Target, the probable mitochondrial tetraacyldisaccharide 4'-kinase (LPXK) of Arabidopsis thaliana: IASSLYGVALQIRRSLYRYSLLQKHRLPVPVISVGNLSWGGNGKTPMVEYISQFLVDSGLTPLILTRGYAGGDEVKMLERHLRGGPVKIGVGANRAATAALFLDKYGCVDSSSLRSFFDLHERAQVWTISEKIGCIILDDGMQHWSLSRDLEIVMLNGLNPWGNGHLMPHGPLREPLLALERADVAVVHHVDLITKQSLRDIENMIQGFKKSIPIFYSKMVPKYLFDVKNARSHVALEALRCASVLCVSAIGSADAFVKSIEMTGAHYVDRLDFSDHHLFEAEDVETMSRRAKGLEHKSNCKPIIVVTEKDYDRDPEILKCLDSYTVLVLCSELQITPILETDVDSFNYTLMKALAAKFYVSS

Starting binder, a 124-residue nanobody: QVQLVESGGGVVQPGRSLRLSCAASGFTFSSYAMGWYRQAPGKQRELVASISYGGSTINYADSVKGRFTISRDNSKNTMYLQMNSLKPEDTAVYYCARVEVYETSGYYEVFDYWGQGTQVTVSS

Predicted starting complex, target first:
């Protein structure tokens, strides 16, 4: 019943925007939204990072706009990964106000310069960029209707794309699946962890709502680990081969994390799953220690505790309290995975083409 | 309807301590970063300390680093400033403020609401 009332409220809001009874803010630079239809494990934040790095490498300075939910763990991870580069990260509840304030402070690339940038880039020419903001990325932006966007990217968790099919609070959906009609691009995440039949079923469902939508695929690729007691350490994934591992996580896709560890060749893998966004406390550390001691007894070797980057960034200090055990943070990167006729260049081209269109279709 | 009410100010001798509190109402406190500012007579308002909505990111002015501690209790909708080793230079009206927007990598904060302030006087 609560989900049905929520669904009606969403329909009213949709109608208000459709009939121009609520106004959208238009910004002077291209706006990319990265969002989802359901909570948990969709690859949204890694995609925001991927796009921001691609834009930097292409010569534009992006501004990421985020609300910073649940103690800001995604914001902390983005900041840690993007530190030292030109990316701006603005945190605020009102994305339009945040955008306006940052554009005023840092300036924005003017329309003629952006047009020249997109013209030259499509011809594969090298050019220099302005240090001003050239593009805005809305982190978790799909439900933030007050800003006009030039590209709507929707992330779907391949392991559980629809949940139970019900809206919050009864299920994990934030909007009805019909909202896929607003998406310009769909990306199915964790495609390396699902069957070909599941992938086809997901594609068919997406295309049932928007037949012509480009669909891309992504996965998380483990790269290395670091020790929580020495964040500058760099531990090769091979250190987990033949080891006993306790996977600890408080994320929306714990199954994907555990599967990634199993694929390293670990001998024994145990898991301790907390609810998404759970803040570890002293009693949780005690539970981790007890679970590790149990695994040590069973396996006759001292286990390594492995956590996700999100869990580390949420509270780096609490995990250092596990004095008796090595605690490592698994560092992964999002990779666009070509399956059919699409590849990394095709996704990047689609991204640039959509942004360039802002400057050619205005009357 | 946003209200920020400071308390805990007073007159103290140098070297002593005070604890300021900011009671927040009229908004979802846990969704906003908060800050303490102070203004001495004839001077501009200056940042003392700021704290993210979850409490994990904290900034201090150089003049108070090591002496002041900012904290928050989201369950009580309250922010605190523990002021130790007080100096006459700390004499000011202290304001609680709500952060509307901030930047993670470069210090940039915009405040939309302030309290009425609480006087702190440090004198022998």
């Amino acid at each position: 019943i609560a989900s049905s009332l929520y669904g009606v409220a969403l329909q009213i809001r949709r109608s208000l925007y459709r009939y121009s009874l609520l106004q959208k803010h238009r910004l002077p630079v291209p706006v990319i939204s990265v969002g989802n239809l359901s909570w948990g494990g969709n690859g949204k934040t890694p995609m925001v990072e991927y796009i921001s790095q691609f834009l930097v490498d292409s010569g534009l300075t992006p501004l990421i706009l985020t609300r910073g939910y649940a103690g800001g763990d995604e914001v902390k991870m983005l900041e840690r990964h993007l530190r030292g580069g030109p990316v701006k990260i603005g945190v605020g509840a009102n994305r339009a106000a945040t955008a306006a304030l940052f554009l005023d402070k840092y300036g924005c690339v003017d329309s003629s310069s952006l047009r020249s940038f997109f013209d030259l880039h499509e011809r594969a020419q090298v050019w220099t960029i302005s240090e001003k903001i050239g593009c805005i990325i809305l982190d978790d932006g799909m439900q933030h209707w007050s800003l006009s966007r030039d590209l709507e990217i929707v992330m779907l968790n391949g392991l559980n794309p629809w949940g139970n099919g019900h809206l919050m609070p009864h299920g994990p959906l934030r909007e009805p699946l019909l909202a896929l009609e607003r998406a310009d691009v769909a990306v199915v995440h964790h495609v390396d962890l699902i069957t070909k039949q599941s992938l086809r079923d997901i594609e068919n469902m997406i295309q049932g709502f928007k037949k012509s939508i480009p669909i891309f695929y992504s996965k998380m690729v483990p790269k290395y680990l670091f020790d929580v007691k020495n964040a500058r350490s760099h531990v090769a994934l091979e250190a987990l081969r033949c080891a006993s591992v306790l996977c600890v996580s408080a994320i929306g896709s714990a199954d994907a994390f555990v599967k990634s560890i199993e694929m390293t060749g670990a001998h024994y893998v145990d898991r301790l799953d907390f609810s998404d966004h759970h803040l570890f406390e002293a009693e949780d550390v005690e539970t981790m220690s007890r679970r590790a001691k149990g695994l040590e007894h069973k396996s006759n070797c001292k286990p390594i505790i492995v956590v996700t980057e999100k869990d580390y960034d949420r509270d780096p200090e609490i995990l250092k309290c596990l004095d008796s055990y090595t605690v490592l943070v698994l560092c992964s990167e999002l990779q666009i995975t070509p399956i059919l006729e699409t590849d990394v260049d095709s996704f990047n081209y689609t991204l640039m083409k959509a942004l360039a269109a802002k400057f050619y279709v205005s009357s | 309807q946003v209200q920020l009410v400071e308390s805990g100010g007073g007159v103290v001798q140098p070297g002593r301590s005070l604890r300021l509190s900011c009671a927040a109402s009229g908004f979802t406190f846990s969704s906003y970063a908060m800050g303490w500012y102070r203004q001495a007579p004839g001077k501009q308002r200056e940042l003392v300390a700021s704290i993210s909505y979850g409490g994990s990111t904290i900034n201090y002015a150089d003049s108070v680093k090591g002496r002041f501690t900012i904290s928050r209790d989201n369950s009580k909708n309250t922010m605190y400033l523990q002021m130790n080793s007080l100096k006459p230079e700390d004499t000011a009206v202290y304001y609680c403020a709500r952060v509307e927007v901030y930047e993670t990598s470069g210090y940039y904060e915009v405040f939309d609401y302030w309290g009425q302030g609480t006087q702190v006087t440090v004198s022998s």

The site on the target combines a strand (Lys88 to Val91), helical surfaces (Gly72 to Glu79 and Ala97 to Tyr106) and loops around Arg67 and Ala93. Both chains are numbered sequentially, without an antibody scheme, and all mutations are in the binder. Every structure and binding change here is computed, not measured. The starting design has no reliable predicted pose.

## Mutant 1

Tyr53Ser/Glu103Asp/Thr104Ser removes a ring from CDR2 and trims two CDR3 side chains, none of which has a defined partner. The predicted outcome is a complex as poor as before, so the starting design stays. Without a reliable pose, there are no contacts to interpret.

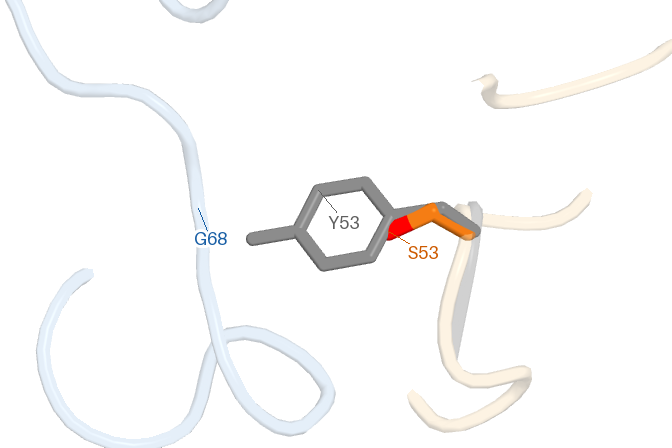
Tyr53Ser near target Gly68, with the old binder laid onto the new pose (old side chain gray, new one orange, target residues blue). Here and below, any dashes link polar atoms that lie close in one sampled model; only those that persist from model to model count as bonds in the text.

## Mutant 2

Ser31Asp/Tyr102Met adds an acid to CDR1 and swaps a CDR3 ring for a flexible side chain, again with no established contacts at stake. With this pair, predicted binding comes out about equal to the starting design's. The placement remains uncertain, and neither mutation is kept.

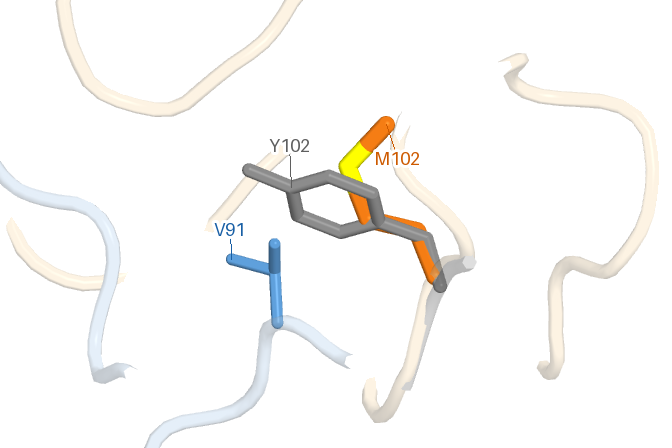
Tyr102Met near target Val91, with the old binder laid onto the new pose.

## Mutant 3

Tyr53Ser/Tyr102Trp/Tyr107Ser replaces three tyrosines without defined partners, one in CDR2 and two in CDR3. This variant's predicted affinity is higher, making it the best design so far.

A definite pose appears. Binder Trp102 rests against target Val91, and their backbones hydrogen-bond, as when a loop pairs with a strand edge. Binder Ser53 bonds to the backbone of target Gly68, while Ser107 grazes target Lys105 and Tyr106. Shedding bulk may let the loops settle, though Ser53 did not suffice in mutant 1 and no single change can take the credit.

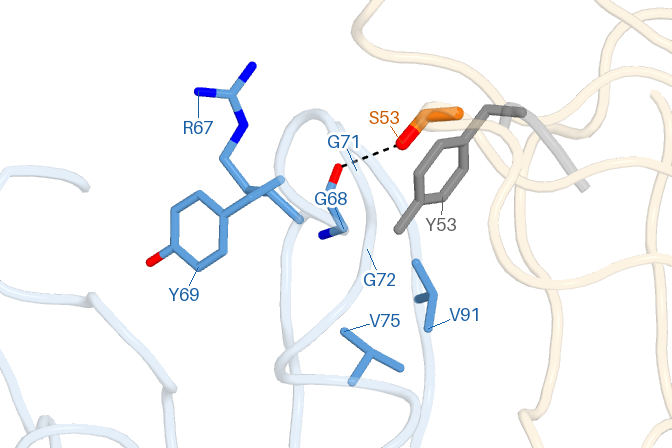
Tyr53Ser among target Arg67, Gly68, Tyr69 and Gly71.

## Mutant 4

Ser31Tyr/Trp102Tyr/Ser107Tyr restores two CDR3 tyrosines and adds one in CDR1. Beforehand, Ser31 hydrogen-bonds to target Arg67, Trp102 pairs with target Val91, and Ser107 skims target Lys105 and Tyr106. In this variant, the binder's modelled hold is weaker, so mutant 3 stays.

Tyr102 preserves the strand contacts, but Tyr31 and Tyr107 find no lasting partner. The cost probably lies with those two.

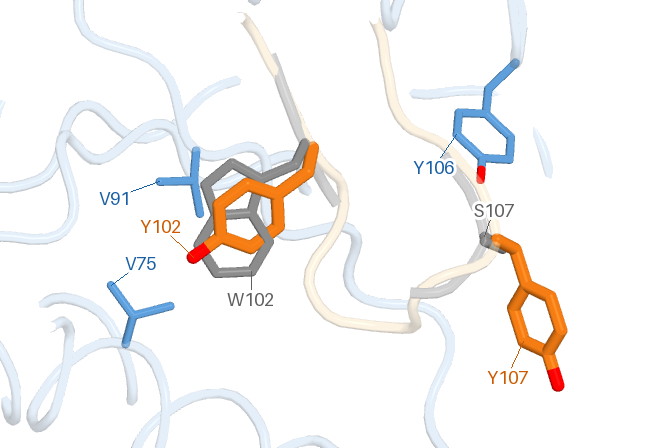
Trp102Tyr/Ser107Tyr with target Val75, Val91 and Tyr106.

## Mutant 5

Trp102Tyr/Glu109Thr/Val110Ile lies wholly in CDR3, where Trp102 sits on target Val91, Glu109 has no regular partner and Val110 leans on target Leu101. The predicted outcome is an essentially unchanged complex, and the set is dropped.

Tyr102 again keeps the backbone pairing, suggesting that either ring serves. Thr109 stays free, Ile110 only brushes target Leu101, and binder Ser107 gains a backbone hydrogen bond to target Lys105, perhaps an even trade.

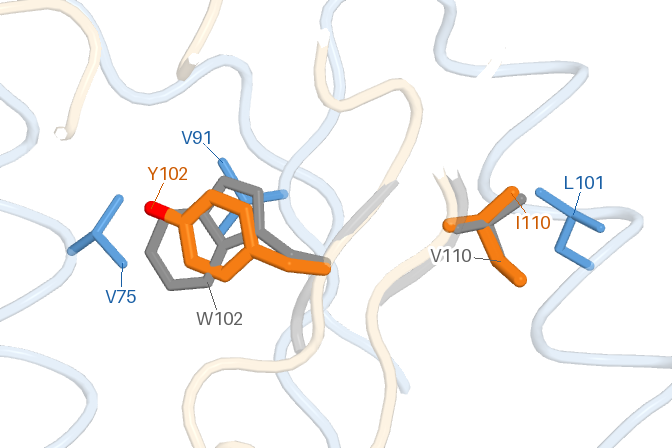
Trp102Tyr/Val110Ile with target Val75, Val91 and Leu101.

## Mutant 6

Ser31Asp/Ser56Asp/Thr57Tyr/Glu100Arg/Ser107Lys spans all three CDRs. Ser31 hydrogen-bonds to target Arg67, and Ser56 to target Gly71 and Lys76. The others make glancing contacts: Thr57 with target Lys76, Glu100 around target Ala97 and Leu101, and Ser107 with target Lys105 and Tyr106. With these mutations, predicted binding comes out stronger, and all five carry forward.

Asp56 forms a salt bridge with target Lys76, and Tyr57 lies against target Glu79. Arg100 and Lys107 remain peripheral, and position 31 loses its bond. Better charge pairing and packing in CDR2 are the likeliest explanation, though neither is isolated.

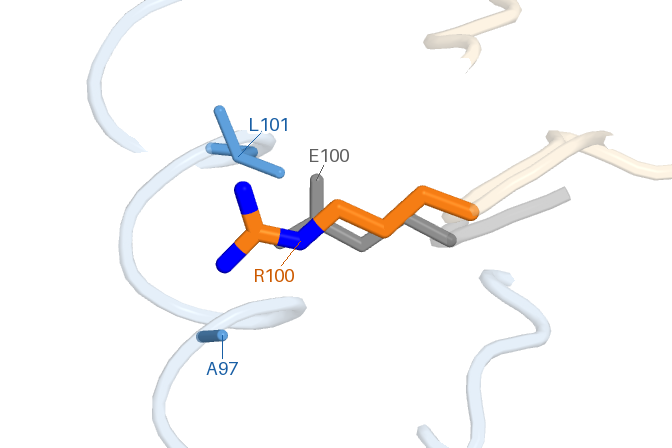
Glu100Arg beside target Ala97 and Leu101.

## Mutant 7

Arg100Val/Val101Trp/Glu103Trp/Thr104Lys rewrites the middle of CDR3. Arg100 makes only light contact, but Val101 nestles against target Thr98, Leu101 and Phe102. Glu103 lies on target Phe102 and hydrogen-bonds to target Tyr106, while Thr104 touches target Glu79 and pairs backbones with target Ile89. The variant's predicted affinity is far lower, so mutant 6 stays.

No reliable pose survives. Larger side chains at 101, 103 and 104 plausibly overcrowd a closely fitted stretch.

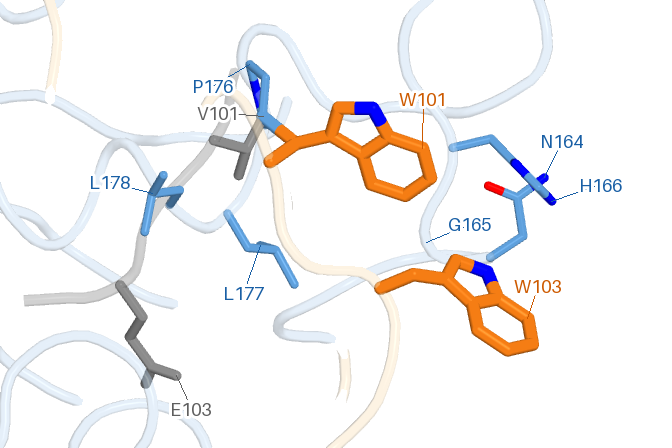
Val101Trp/Glu103Trp near target Asn164, His166 and Leu177, with the old binder laid onto the new pose.

## Mutant 8

Arg100Gln/Gly106Thr/Lys107Gly alters peripheral CDR3 positions. Arg100 skims the target around Ala97, Gly106 has no steady partner, and Lys107 brushes target Lys105 and Tyr106. In this variant, the predicted hold is weaker, and nothing is kept.

Gln100 settles against target Leu101, Thr106 grazes target Lys105 and Tyr106, and Gly107 loses touch. CDR1 gains contacts with target Arg67 and Ala93. However, binder Asp56 trades its salt bridge for contact with target Gly71, and Tyr108 loses its bond to the backbone of target Leu101. Moving the glycine may change which shapes CDR3 can adopt.

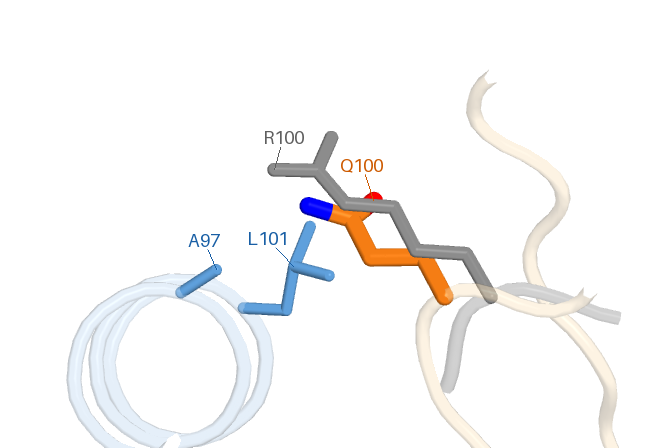
Arg100Gln beside target Ala97 and Leu101.

## Mutant 9

Ser50Leu/Arg100Gln/Ser105Arg/Glu109Arg changes the lightly engaged Arg100 and three residues without steady contacts, Ser50 in CDR2 and Ser105 and Glu109 in CDR3. The predicted outcome is a more stable complex, and this becomes the best design so far.

Arg105 forms a salt bridge with target Glu79, Gln100 meets target Leu101, and binder Tyr32 meets target Ala93. Binder Asp56 exchanges its salt bridge for packing and a hydrogen bond at target Gly72. Any of these could contribute. Since Gln100 is tolerated here, mutant 8 probably suffered from its other changes.

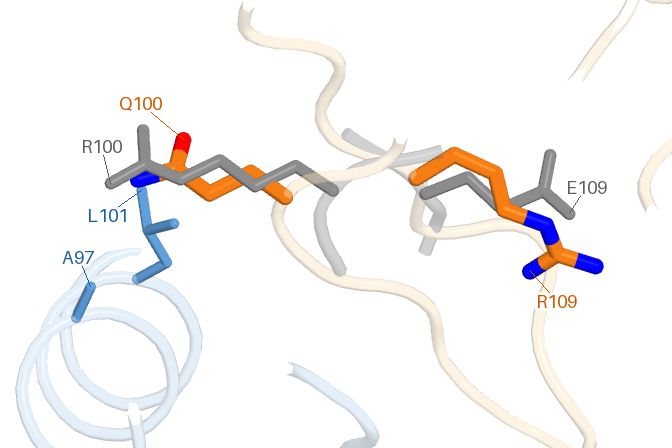
Arg100Gln/Glu109Arg with target Ala97 and Leu101.

## Mutant 10

Glu103Lys/Arg105Gly reverses the CDR3 charge beside target Phe102 and Tyr106 and removes the side chain bridging to target Glu79. With this pair, predicted binding comes out far weaker, leaving mutant 9 in place.

The binder no longer docks reliably. Lysine cannot accept a hydrogen bond from tyrosine as glutamate can, and glycine may loosen the loop, so either could be responsible.

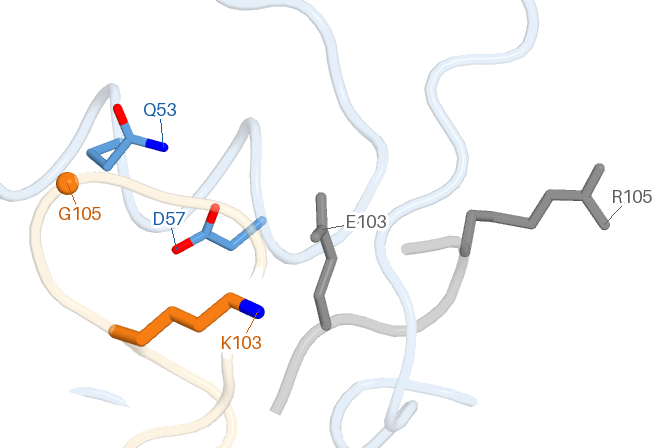
Glu103Lys/Arg105Gly near target Gln53 and Asp57, with the old binder laid onto the new pose.

## Mutant 11

Arg105Ser/Tyr108Trp also removes the bridge to target Glu79, and enlarges a CDR3 ring. Tyr108 lies against target Leu101, Phe102 and Lys105 and hydrogen-bonds to that leucine's backbone. The variant's predicted affinity is lower, so it is set aside.

Trp108 keeps the packing but bonds to target Tyr106 instead. Ser105 has no steady partner, and binder Thr104 loses its packing with target Val75 and its bond to target Glu79. The larger ring apparently cannot make up for these losses.

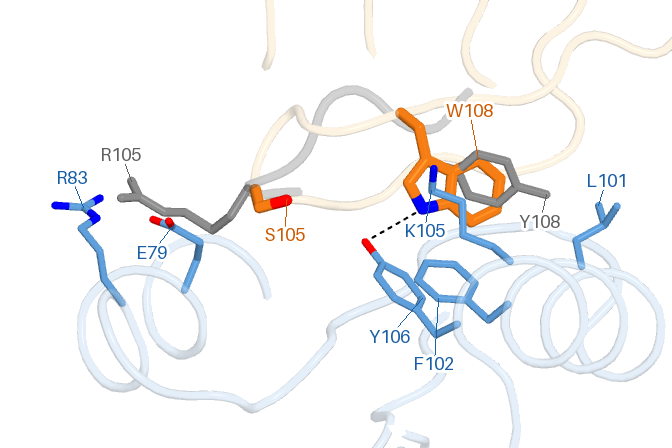
Arg105Ser/Tyr108Trp with target Glu79, Leu101, Phe102, Lys105 and Tyr106.

## Mutant 12

Gly35Ala/Gln100Lys/Arg105Ser changes a CDR1 glycine with no target partner, the glutamine on target Leu101 and the arginine paired with target Glu79. In this variant, the modelled hold is slightly stronger, and all three carry forward.

Lys100 still rests on target Leu101, presumably through its hydrocarbon stem, while Ala35 and Ser105 make no lasting contact. The contacts do not explain the small gain. The salt bridge does look dispensable, which shifts suspicion toward Trp108 in mutant 11.

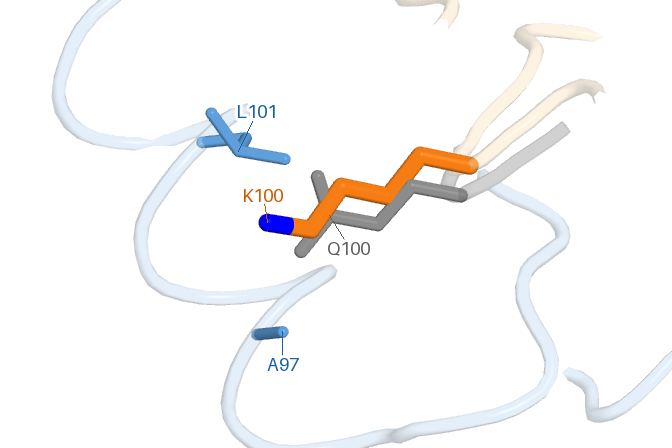
Gln100Lys beside target Ala97 and Leu101.

## Mutant 13

Ala35Ser/Leu50Phe adds a hydroxyl in CDR1 and a ring in CDR2, at positions that do not engage the target. The predicted outcome is a complex about as stable as before, so mutant 12 stays.

Neither new residue finds a partner. Binder Tyr57 gains packing and a hydrogen bond at target Val75, while Asp56 loses its backbone bond to target Lys76, and these shifts may cancel.

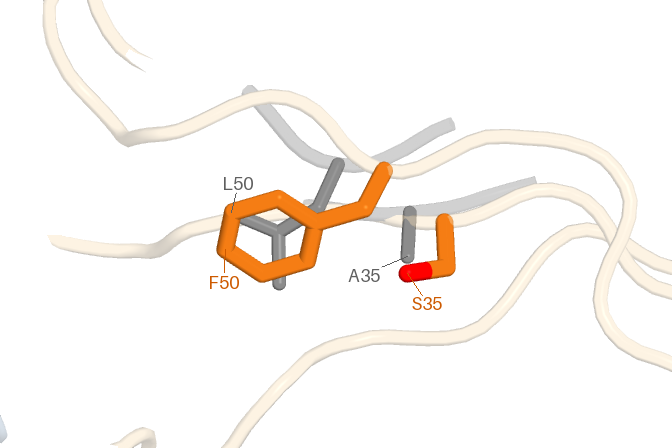
Ala35Ser/Leu50Phe, with no target residue close enough to draw.

## Mutant 14

Tyr32Trp/Asp56Gln/Val101Met enlarges one contact residue in each CDR. Tyr32 touches target Ala93, Asp56 bonds to target Gly72 and Lys76, and Val101 sits against target Thr98, Leu101 and Phe102. With this set, predicted binding comes out weaker, and it is dropped.

Trp32 and Met101 keep the same partners, and Gln56 reaches target His277 and Arg314. Yet the bond to target Gly72 goes, as does binder Tyr108's bond to target Leu101. Extra bulk may nudge the loops out of position even while adding contacts.

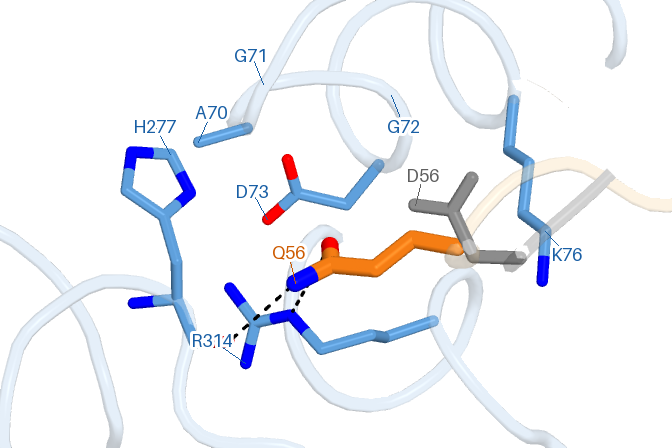
Asp56Gln with target Gly72, Lys76, His277 and Arg314.

## Mutant 15

Leu50Phe/Tyr57Trp enlarges two CDR2 residues: Leu50 has no steady partner, and Tyr57 currently leans on target Lys76. The variant's predicted affinity is higher, and both mutations are kept.

Trp57 spreads across target Val75, Lys76 and Glu79, while Phe50 stays unengaged. Since Phe50 brought no evident gain in mutant 13, the indole is the likely contributor, being broad enough to cover the valine and the stems of its charged neighbours.

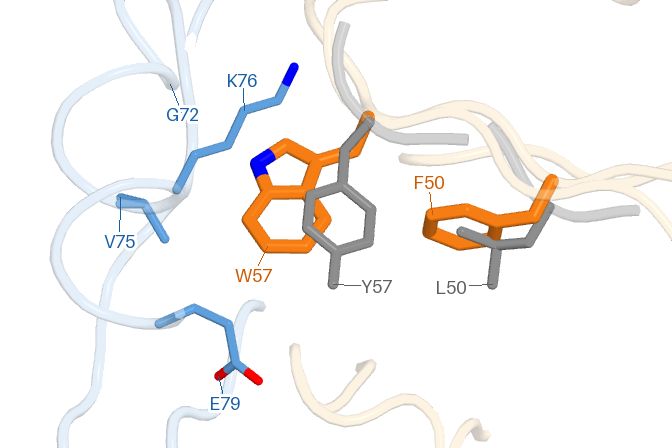
Leu50Phe/Tyr57Trp with target Gly72, Val75, Lys76 and Glu79.

## Mutant 16

Val101Gln/Glu103Val/Ser105His rearranges polarity in CDR3. Val101 occupies the patch at target Thr98, Leu101 and Phe102, Glu103 bonds to target Tyr106, and Ser105 is free. In this variant, the predicted hold is far weaker, so mutant 15 stays.

The pose becomes unreliable. A polar amide probably suits the largely hydrophobic patch poorly, and valine cannot supply the glutamate's hydrogen bond, though His105 may also contribute.

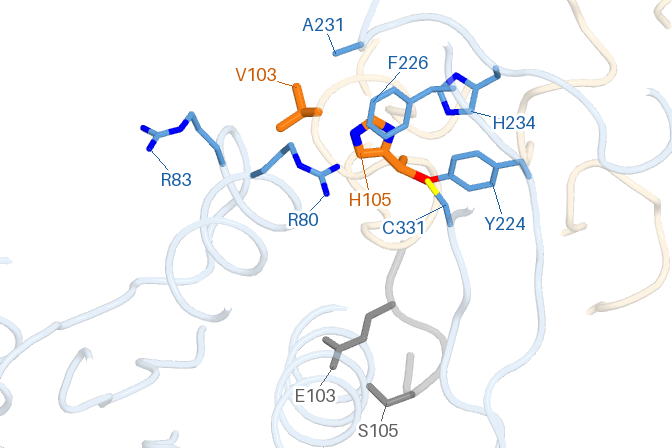
Glu103Val/Ser105His near target Arg80, Arg83, Tyr224 and Phe226, with the old binder laid onto the new pose.

## Mutant 17

Asp31Glu/Ile58Thr lengthens the CDR1 acid that now pairs with target Arg67 and changes a CDR2 residue with no regular contact. The predicted outcome is an essentially unchanged complex, and neither is kept.

Glu31 retains the salt bridge, suggesting either acid fits, and Thr58 stays free. Binder Ser53 and Asp56 lose their bonds to target Gly68 and Gly72 at little apparent cost.

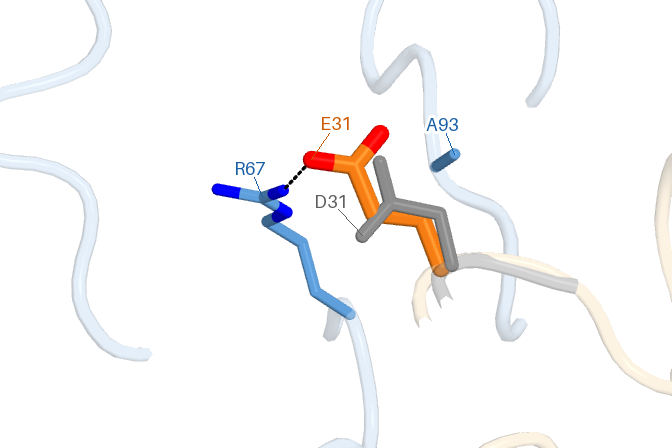
Asp31Glu with target Arg67 and Ala93.

## What the predictions favor

The overall best is mutant 15, which has a confidently modelled interface and is predicted to bind far better than the start. It carries Ser31Asp/Gly35Ala/Ser50Phe/Tyr53Ser/Ser56Asp/Thr57Trp/Glu100Lys/Tyr102Trp/Tyr107Lys/Glu109Arg.

Its sequence: QVQLVESGGGVVQPGRSLRLSCAASGFTFSDYAMAWYRQAPGKQRELVAFISSGGDWINYADSVKGRFTISRDNSKNTMYLQMNSLKPEDTAVYYCARVKVWETSGKYRVFDYWGQGTQVTVSS

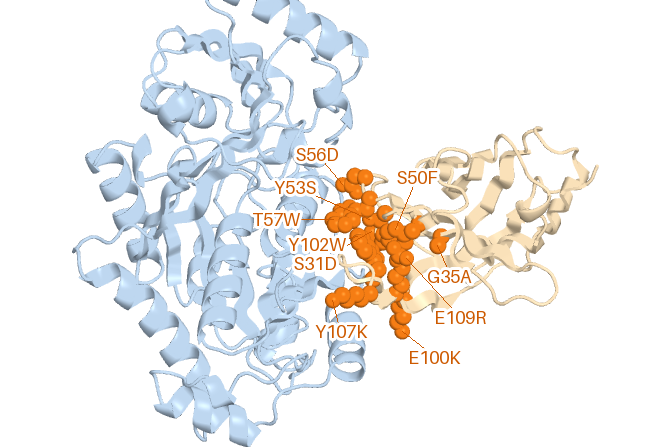
The whole final complex, with the target pale blue, the binder pale orange and side chains that differ from the start as orange spheres.

The predictions favor a CDR3 whose backbone pairs with target Val91 and Ile89, using Trp or Tyr at 102 and Thr at 104. Against the helix bearing target Leu101, Phe102 and Tyr106, they favor a compact hydrophobic Val101, a hydrogen-bonding Glu103 and Tyr108, whose bond to the target backbone is missing in several weaker mutants. Lys or Gln at 100 adds packing there.

In CDR2, they favor a small Ser53, Asp56 near target Gly72 and Lys76, and a broad aromatic at 57. In CDR1, either acid at 31 can meet target Arg67, with Tyr32 on target Ala93. Binder positions 35, 50, 58 and 109 make no steady contact and appear more permissive.

The main thing to avoid is adding bulk or changing polarity at binder positions 101, 103 and 104. Every mutant that replaces Glu103 lacks a reliable pose, although each also carries other changes. Moving the CDR3 glycine looks risky too, as does enlarging side chains at the expense of Tyr108's hydrogen bond.